The target was a winged helix-turn-helix domain-containing protein from Nitrosomonadales, and the sequence used may be just one domain of it. The binding site spanned helices, strands and their connecting loops.

Target sequence: MEKIKPISQRLRLLELVRLQPFTTLDARRMGIMNPAQRISELCKQGHPIDTIKTWRTDERGHAHYVAMYVWNPQQKRQGELWN

The binder was an antibody Fv, numbered here sequentially along each chain.

Starting sequence: VH: QVQLVQSGAEVKKPGASVKVSCKASGYTVIFYYSSWVRQAPGQGLEWMGVISPSGSTTYAQKLQGRVTMTTDTSTSTAYMELRSLRSDDTAVYYCARSHVGGGAVWGQGTTVTVSS VL: DIQMTQSPSSLSASVGDRVTITCRASEDVSYFLSWYQQKPGKAPKLLIYAAKYLGTGVPSRFSGSGSGTDFTLTISSLQPEDFATYYCQQDNGYTTFGQGTKLEIK

Here is the predicted structure of the unmutated complex.
Amino acid sequence: MEKIKPISQRLRLLELVRLQPFTTLDARRMGIMNPAQRISELCKQGHPIDTIKTWRTDERGHAHYVAMYVWNPQQKRQGELWN
Amino acid sequence: QVQLVQSGAEVKKPGASVKVSCKASGYTVIFYYSSWVRQAPGQGLEWMGVISPSGSTTYAQKLQGRVTMTTDTSTSTAYMELRSLRSDDTAVYYCARSHVGGGAVWGQGTTVTVSS
Amino acid sequence: DIQMTQSPSSLSASVGDRVTITCRASEDVSYFLSWYQQKPGKAPKLLIYAAKYLGTGVPSRFSGSGSGTDFTLTISSLQPEDFATYYCQQDNGYTTFGQGTKLEIK
Repeated sequence: MEKIKPISQRLRLLELVRLQPFTTLDARRMGIMNPAQRISELCKQGHPIDTIKTWRTDERGHAHYVAMYVWNPQQKRQGELWN
Repeated sequence: QVQLVQSGAEVKKPGASVKVSCKASGYTVIFYYSSWVRQAPGQGLEWMGVISPSGSTTYAQKLQGRVTMTTDTSTSTAYMELRSLRSDDTAVYYCARSHVGGGAVWGQGTTVTVSS
Repeated sequence: DIQMTQSPSSLSASVGDRVTITCRASEDVSYFLSWYQQKPGKAPKLLIYAAKYLGTGVPSRFSGSGSGTDFTLTISSLQPEDFATYYCQQDNGYTTFGQGTKLEIK
């Protein structure tokens, strides 16, 4: 896995989340081993990213408890829609 | 902006193989999952498989053993090869950049016709 | 495999109508559900991802709801350009598509 600096990791995750949702597993496959911290930093910068914790079955059939990160430009109007 | 451009239409005989390419253009260097989906004439969408950024593959069970998906990161190109073609493999073949939550970017499609 | 069943298979509606299409999964797929629009001769276009989030550039008349096994796509006021076939897709594990819903404008 490629080691990259946190600022580069934030930029890569921001580019990805604006295109489509991704999970903790996806970020780790990109070499970003602490995606939660990177997403927290992006949220502090004002990026409207929702975090949904749920069970995800990967493409090989194995279940993982993950965070799913989702771009939500209407975050302040939707309230809490996930539990 | 990212665009996916696929190779041109193919006409094949039963028993042959086809290899469809899907080149990403745009400014991103981030690895993506690449999915392949086909659509026979007048039919719905059928998932064929996915290749991860690390090169790990998962194929639809009915295609296992006949399909190979690869990527070439130096050219930002994904490939799907389907072997031992049959007439019911006649379809439009799409590539998509995907992972959890579906495919946001799709290629234009590649028509593959398998006929005697 | 997880089976995805869409209802209805086809429908006719008039411009201005509220249209609802449902998708039922045979197993719990959590929020890992997308909706696509496809016009003849074109690639599918992502409408909704993660059950309820609008894709880029998708008009706000489209909305999605649901989680687990029951999902709904709603078009609040049908427009002439909404004539198309609509697909749901789950990707919790292997990917499967619903059989499609053909929407015809009266």

At the start, the heavy chain lay mainly against the target's helical residues, including L16, L19, D26 and R29. The light chain covered strand residues such as I52, T54, R56 and V70. Every structure and binding outcome below was predicted by computer, and none was measured. Each mutant was built from and compared with the parent sequence, the best design up to that point.

## Mutant 1: light-chain A50Y

The binder was changed by light-chain A50Y, and the predicted result was a severe impairment of binding. The CDR-L2 alanine had packed against target V70. With tyrosine there, no reliable bound arrangement emerged, so the new contacts could not be read. The ring may have been too large for the space. The parent sequence was kept.

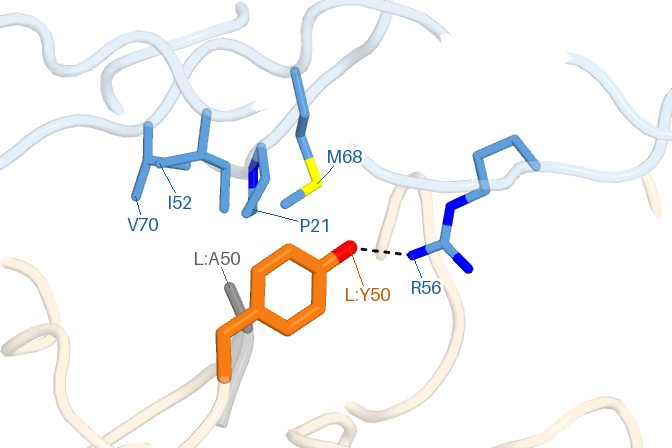
Light-chain A50Y near target I52, M68 and V70, with the old side chain gray, the new one orange and target residues blue. Here and below, any dashes link polar atoms that lie close in one sampled model; the description keeps to bonds found in a majority of the models.

## Mutant 2: heavy-chain S54D, light-chain G93F

Introducing heavy-chain S54D and light-chain G93F increased the predicted affinity. In CDR-H2, a serine with no stable contact became an aspartate that formed a salt bridge with target R29. In CDR-L3, the glycine's backbone hydrogen bond to target T57 gave way to phenylalanine packing along target T57, D58, E59 and G61. Either the charge pairing or the added buried surface could have helped. Both mutations entered the parent sequence.

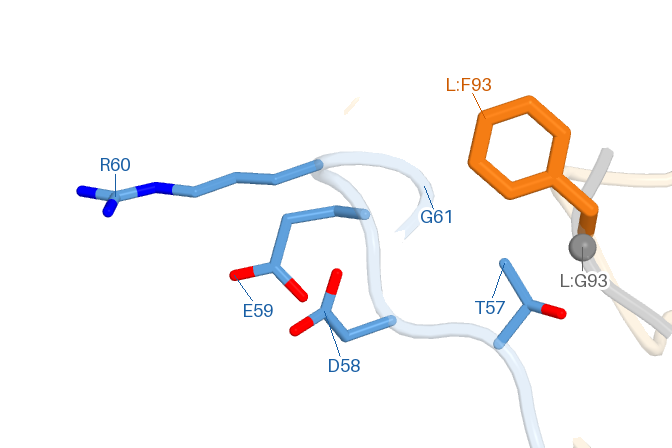
Light-chain G93F beside target T57, D58, E59 and G61.

## Mutant 3: heavy-chain Y33V, P53L

For binding, heavy-chain Y33V with P53L was predicted to be detrimental. Y33 in CDR-H1 had hydrogen-bonded to target D26 and R29, and P53 in CDR-H2 had packed against target M30. Neither replacement held a contact. Valine lacks tyrosine's reach and hydroxyl, a plausible cost, although the two effects could not be separated. The pair was discarded.

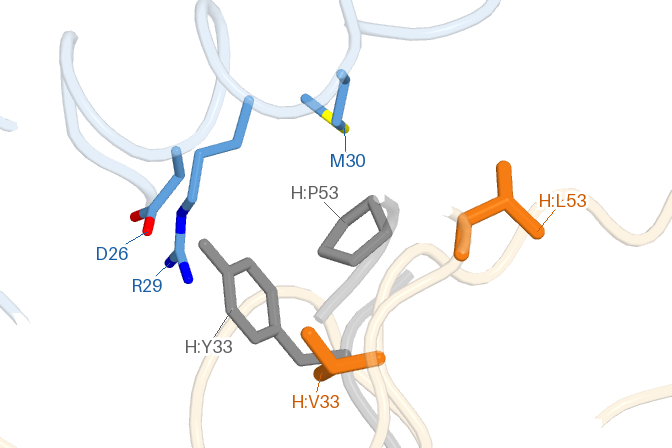
Heavy-chain Y33V and P53L with target D26, R29 and M30.

## Mutant 4: heavy-chain Y27H, light-chain Y31N, N92H

With heavy-chain Y27H and light-chain Y31N and N92H, the modelled binder appeared to bind less tightly. Heavy-chain position 27 only grazed target E15 before and after. Light-chain Y31 in CDR-L1 had packed against target I52, which the smaller asparagine merely brushed. Light-chain N92 in CDR-L3 had hydrogen-bonded to target R56 and T57, and histidine kept none of those bonds. The light-chain losses seemed the likelier cause, and the parent sequence stood.

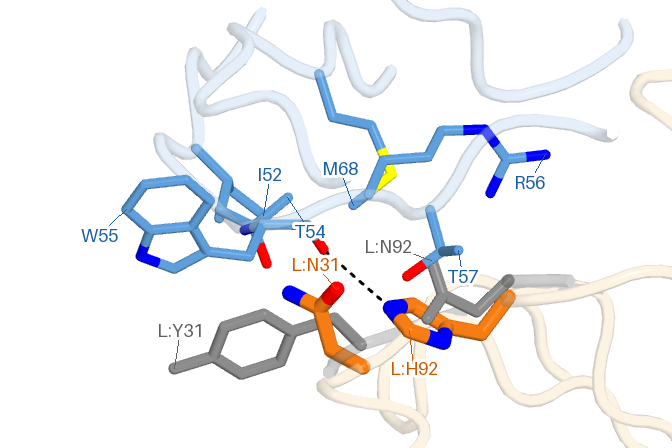
Light-chain N92H and Y31N with target I52, T54, R56 and T57.

## Mutant 5: heavy-chain P53F, V100N, A104M

If heavy-chain P53F, V100N and A104M were made, the models suggested, binding would probably be about the same. F53 packed against target R29, where proline had met M30. In CDR-H3, N100 kept valine's packing on target R56 and added hydrogen bonds to target D26 and R56. M104 lost alanine's faint touch on target L19. The new polar bonds may only have offset lost packing and the cost of shedding water. Nothing was carried forward.

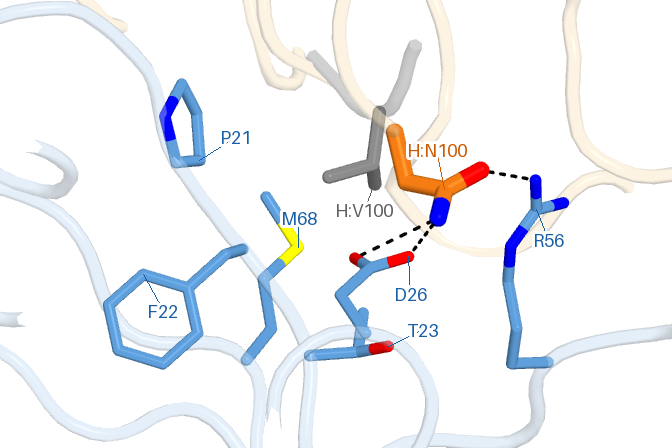
Heavy-chain V100N among target T23, D26 and R56.

## Mutant 6: heavy-chain S52Y

Heavy-chain S52Y was a probable improvement in the predictions. The CDR-H2 serine had hardly reached target R29, whereas tyrosine packed against it. An aromatic ring suits arginine's long side chain and flat, charged tip, which likely explained the gain. Y52 joined the parent sequence.

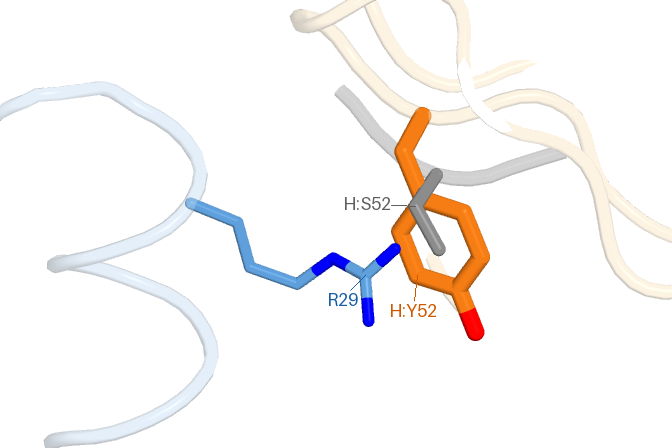
Heavy-chain S52Y beside target R29.

## Mutant 7: light-chain Y49H, D91R

The binder received light-chain Y49H and D91R, and computed binding fell sharply. Framework residue Y49 had packed against target P21 and V70 and hydrogen-bonded to the target's W71 backbone. Histidine kept only the P21 contact. In CDR-L3, R91 lost the backbone hydrogen bond that D91 had made to target R56, and neighboring N92 lost bonds too. A positive charge beside the target's arginine may have compounded the lost packing. Both mutations were dropped.

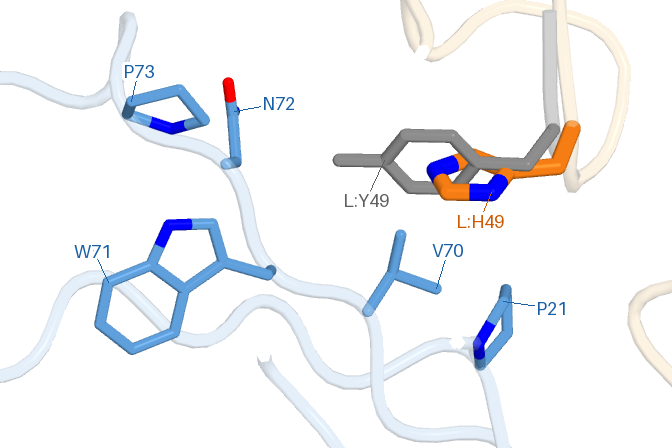
Light-chain Y49H near target P21, V70 and W71.

## Mutant 8: heavy-chain V105E, light-chain S34F, Y94N

Introducing heavy-chain V105E with light-chain S34F and Y94N greatly decreased the predicted affinity. Heavy-chain position 105 skimmed target L19 either way. Light-chain F34 reached target P21, where serine had made no stable contact, and light-chain N94 lost tyrosine's slight touch on target E59. Light-chain N92 also lost its bond to target R56, but heavy-chain S98 and H99 gained bonds to target Q20. These mixed changes did not explain so large a drop. The parent sequence was retained.

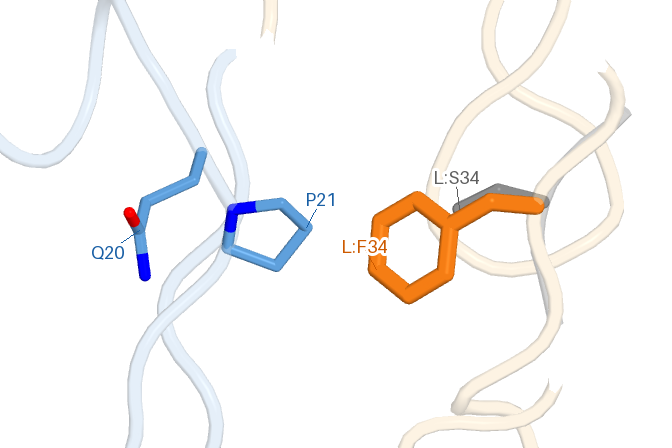
Light-chain S34F near target Q20 and P21.

## Mutant 9: heavy-chain V100S, G103R

Heavy-chain V100S with G103R, both in CDR-H3, was computed to be strongly detrimental. Serine lost valine's marginal contacts with target Q20 and R56, while arginine, like glycine, only grazed target Q20. Heavy-chain P53 also came away from target M30. Such small changes left the size of the loss unexplained, and the pair was set aside.

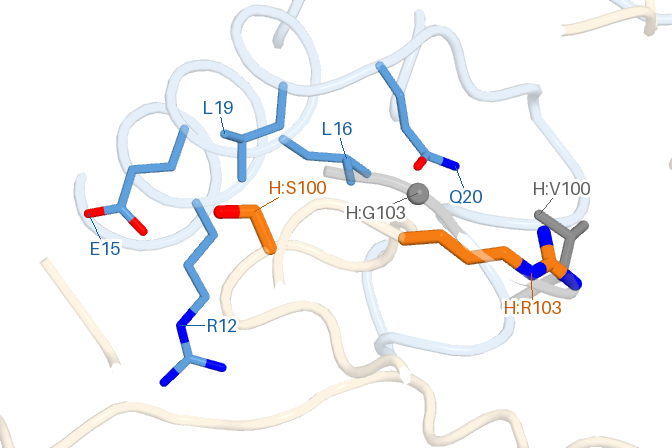
Heavy-chain V100S and G103R near target L16, L19 and Q20, with the old binder overlaid on the new pose.

## Mutant 10: heavy-chain G103R

With heavy-chain G103R alone, the binder appeared to bind far less tightly in the model. Arginine made no lasting contact where glycine had brushed target Q20, and heavy-chain P53 again left target M30. This mutation could therefore account for the previous loss by itself. The loop, as it then stood, may have needed glycine's small size or backbone freedom. The parent sequence was unchanged.

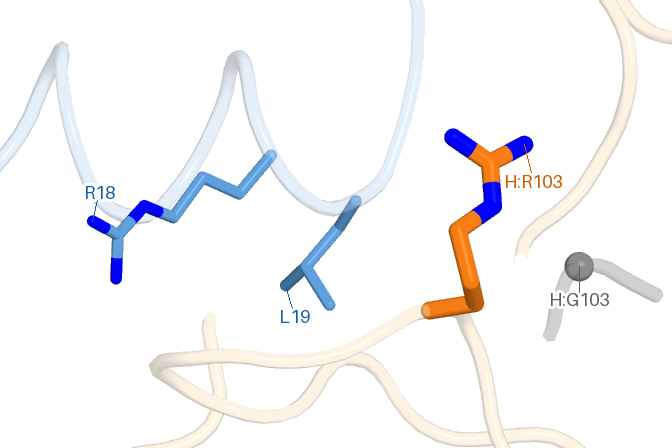
Heavy-chain G103R near target R18 and L19, with the old binder overlaid on the new pose.

## Mutant 11: heavy-chain Y33P

If heavy-chain Y33P were made, binding would be expected to suffer badly. Tyrosine had hydrogen-bonded to the backbone of target D26, and proline held no contact. Proline may also have distorted the binder's backbone. Together with mutant 3, this suggested that the tyrosine mattered, and it was kept.

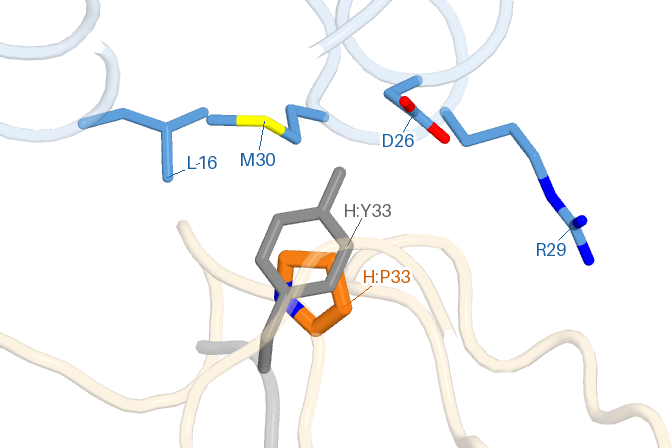
Heavy-chain Y33P with target L16, D26, R29 and M30.

## Mutant 12: heavy-chain F31D

Heavy-chain F31D was a probable wash for predicted binding. The CDR-H1 phenylalanine had no consistent contact. Aspartate formed a salt bridge with target R12 and packed against target M30, while heavy-chain P53 lost its own M30 contact. The exchange may have balanced out, or the salt bridge may have been worth little in competition with water. The mutation was not adopted.

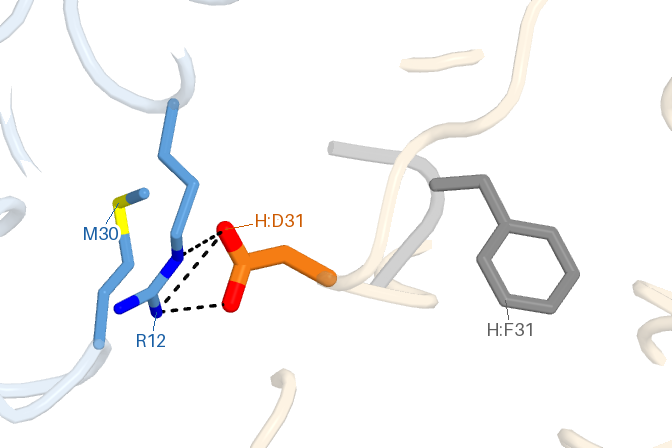
Heavy-chain F31D with target R12 and M30, with the old binder overlaid on the new pose.

## Mutant 13: heavy-chain P53N

The binder was altered by heavy-chain P53N, and a large predicted impairment followed. Asparagine lost proline's packing on target M30 and found no other partner. That contact had also vanished in mutant 12 without harm, so its loss was an incomplete explanation. Proline may have helped shape CDR-H2, though phenylalanine, which found packing of its own, had been tolerated within mutant 5. Proline stayed.

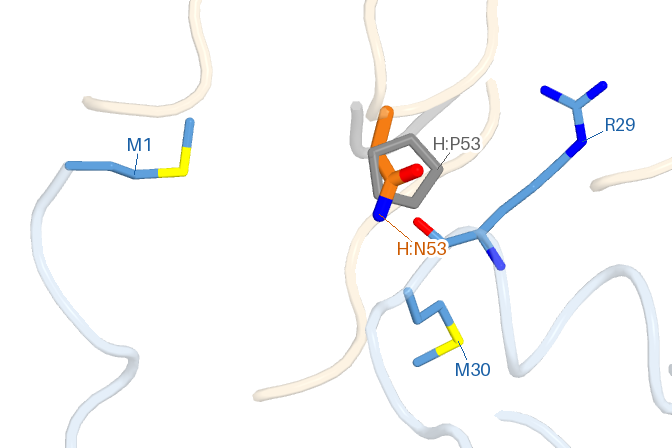
Heavy-chain P53N near target R29 and M30.

## Mutant 14: heavy-chain D54G, light-chain Y53P

Introducing heavy-chain D54G and light-chain Y53P steeply reduced the computed affinity. Heavy-chain D54 only skirted target R29 in this model of the parent, and glycine lost even that. Light-chain Y53 in CDR-L2 had hydrogen-bonded to target D50 and packed against target I52, V70 and N72. Proline traded all this for packing on target W82. Losing the tyrosine was probably the greater cost, though it was not tested alone. Neither mutation was kept.

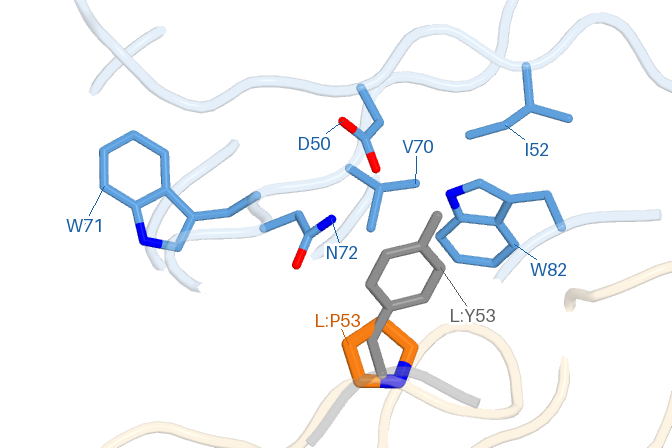
Light-chain Y53P with target D50, I52, V70, N72 and W82.

## Mutant 15: heavy-chain V100S, G102P, G103R

As far as predicted binding went, heavy-chain V100S, G102P and G103R together were neutral. S100 made only a glancing contact, with target P21. Both glycines had brushed target Q20, but P102 and R103 packed against target L19. This mutant differed from mutant 9 only by G102P, so the proline offset that large loss, perhaps by setting CDR-H3 in a shape that accommodated arginine. With no net gain, the parent sequence remained.

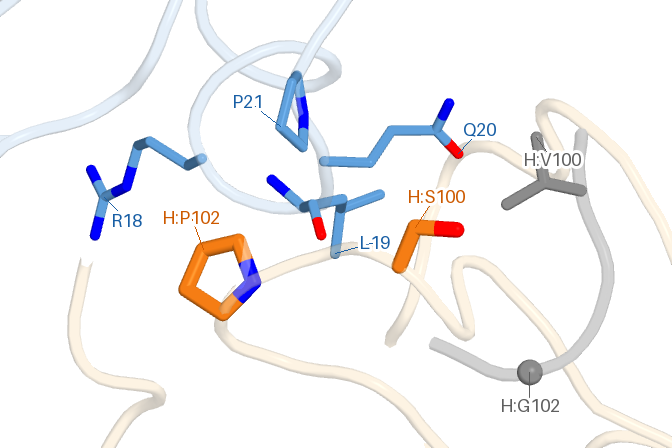
Heavy-chain V100S and G102P near target L19, Q20 and P21, with the old binder overlaid on the new pose.

## Mutant 16: heavy-chain I30T

With heavy-chain I30T, the binder was predicted to hold the target less tightly. The CDR-H1 isoleucine had packed against target R12, whereas threonine made no stable contact, and heavy-chain P53 lost target M30. The shorter, more polar side chain probably covered this edge of the site less well. Isoleucine was retained.

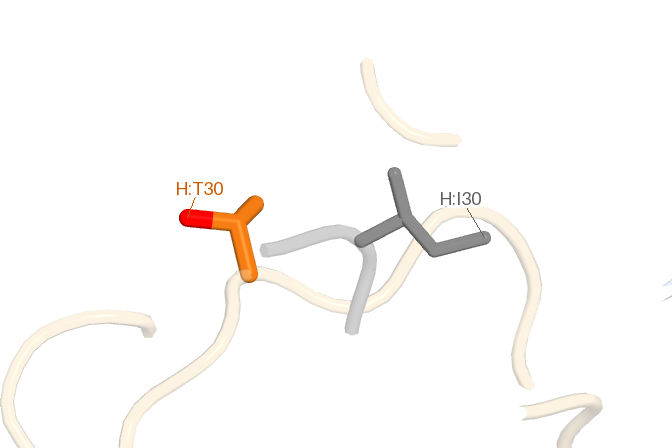
Heavy-chain I30T, with the old binder overlaid on the new pose and no target residue near enough to be drawn.

## Mutant 17: heavy-chain S98G, V100S, G102P

If heavy-chain S98G, V100S and G102P were made, the models indicated, binding would probably be improved. Positions 98 and 100 touched the target only lightly before and after, around Q20. P102 packed against target L19 and W71, where glycine had just grazed Q20. Heavy-chain R97 also gained packing on target L19, and heavy-chain G103 formed backbone-to-backbone hydrogen bonds with target R18 and L19. CDR-H3 seemed to have settled into a better fit. Mutant 15 pointed to the proline as a contributor, but the individual shares here were unresolved. All three mutations were carried forward.

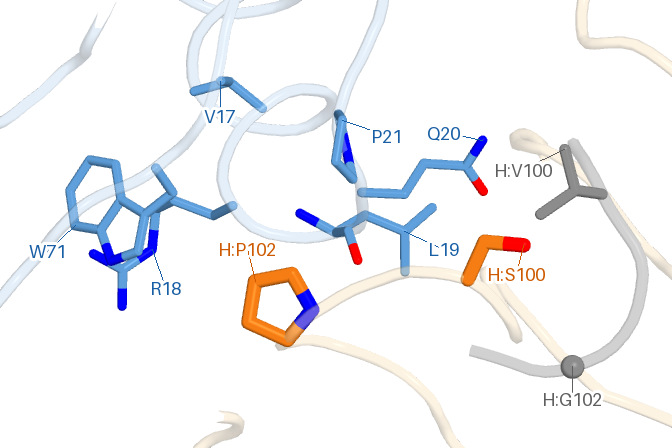
Heavy-chain G102P and V100S near target R18, L19, Q20 and W71, with the old binder overlaid on the new pose.

## The resulting design

Mutant 17 was the best overall, with a confidently modelled interface and far better predicted binding than the starting antibody. It carried heavy-chain S52Y, S54D, S98G, V100S and G102P, plus light-chain G93F.

Final sequence: VH: QVQLVQSGAEVKKPGASVKVSCKASGYTVIFYYSSWVRQAPGQGLEWMGVIYPDGSTTYAQKLQGRVTMTTDTSTSTAYMELRSLRSDDTAVYYCARGHSGPGAVWGQGTTVTVSS VL: DIQMTQSPSSLSASVGDRVTITCRASEDVSYFLSWYQQKPGKAPKLLIYAAKYLGTGVPSRFSGSGSGTDFTLTISSLQPEDFATYYCQQDNFYTTFGQGTKLEIK

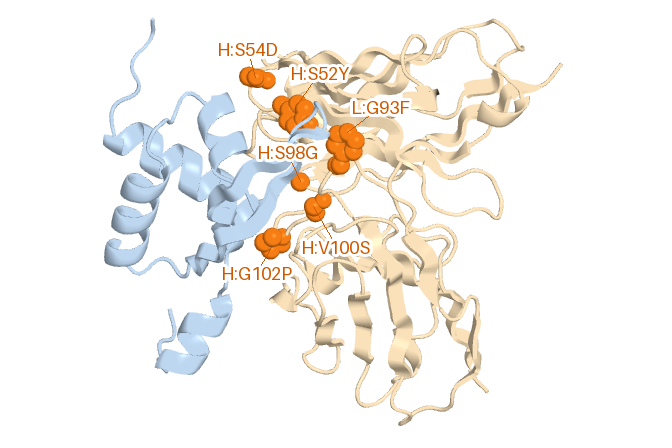
The final complex, with the target pale blue, the binder pale orange and side chains that differ from the start shown as orange spheres.

## What the target wanted

On the target's helices, the predictions favored an aromatic ring and an acidic side chain around R29, supplied by heavy-chain Y52 and D54, although the aspartate's benefit was never isolated. They also favored heavy-chain Y33 hydrogen-bonding to target D26, and nonpolar residues at heavy-chain 30 and 53. Target R18, L19 and W71 were best met by a CDR-H3 with P102 for packing and G103 making backbone bonds.

On the strands, the predictions favored light-chain aromatics: Y31 and F32 over target I52, T54 and M68, Y49 and Y53 around target V70, and F93 along target T57 to G61. Light-chain 50 was best left small, with D91 and N92 hydrogen-bonding at target R56 and T57.

The models argued against bulk at light-chain 50, arginine at heavy-chain 103 without the neighboring proline, and asparagine at heavy-chain 53. Mutants that removed heavy-chain Y33 or light-chain Y31, Y49 or Y53 all lost predicted affinity, including the one that also placed arginine at light-chain 91, facing target R56. An added salt bridge or hydrogen bond did not guarantee a gain, whereas every predicted improvement brought new packing from an aromatic or proline ring.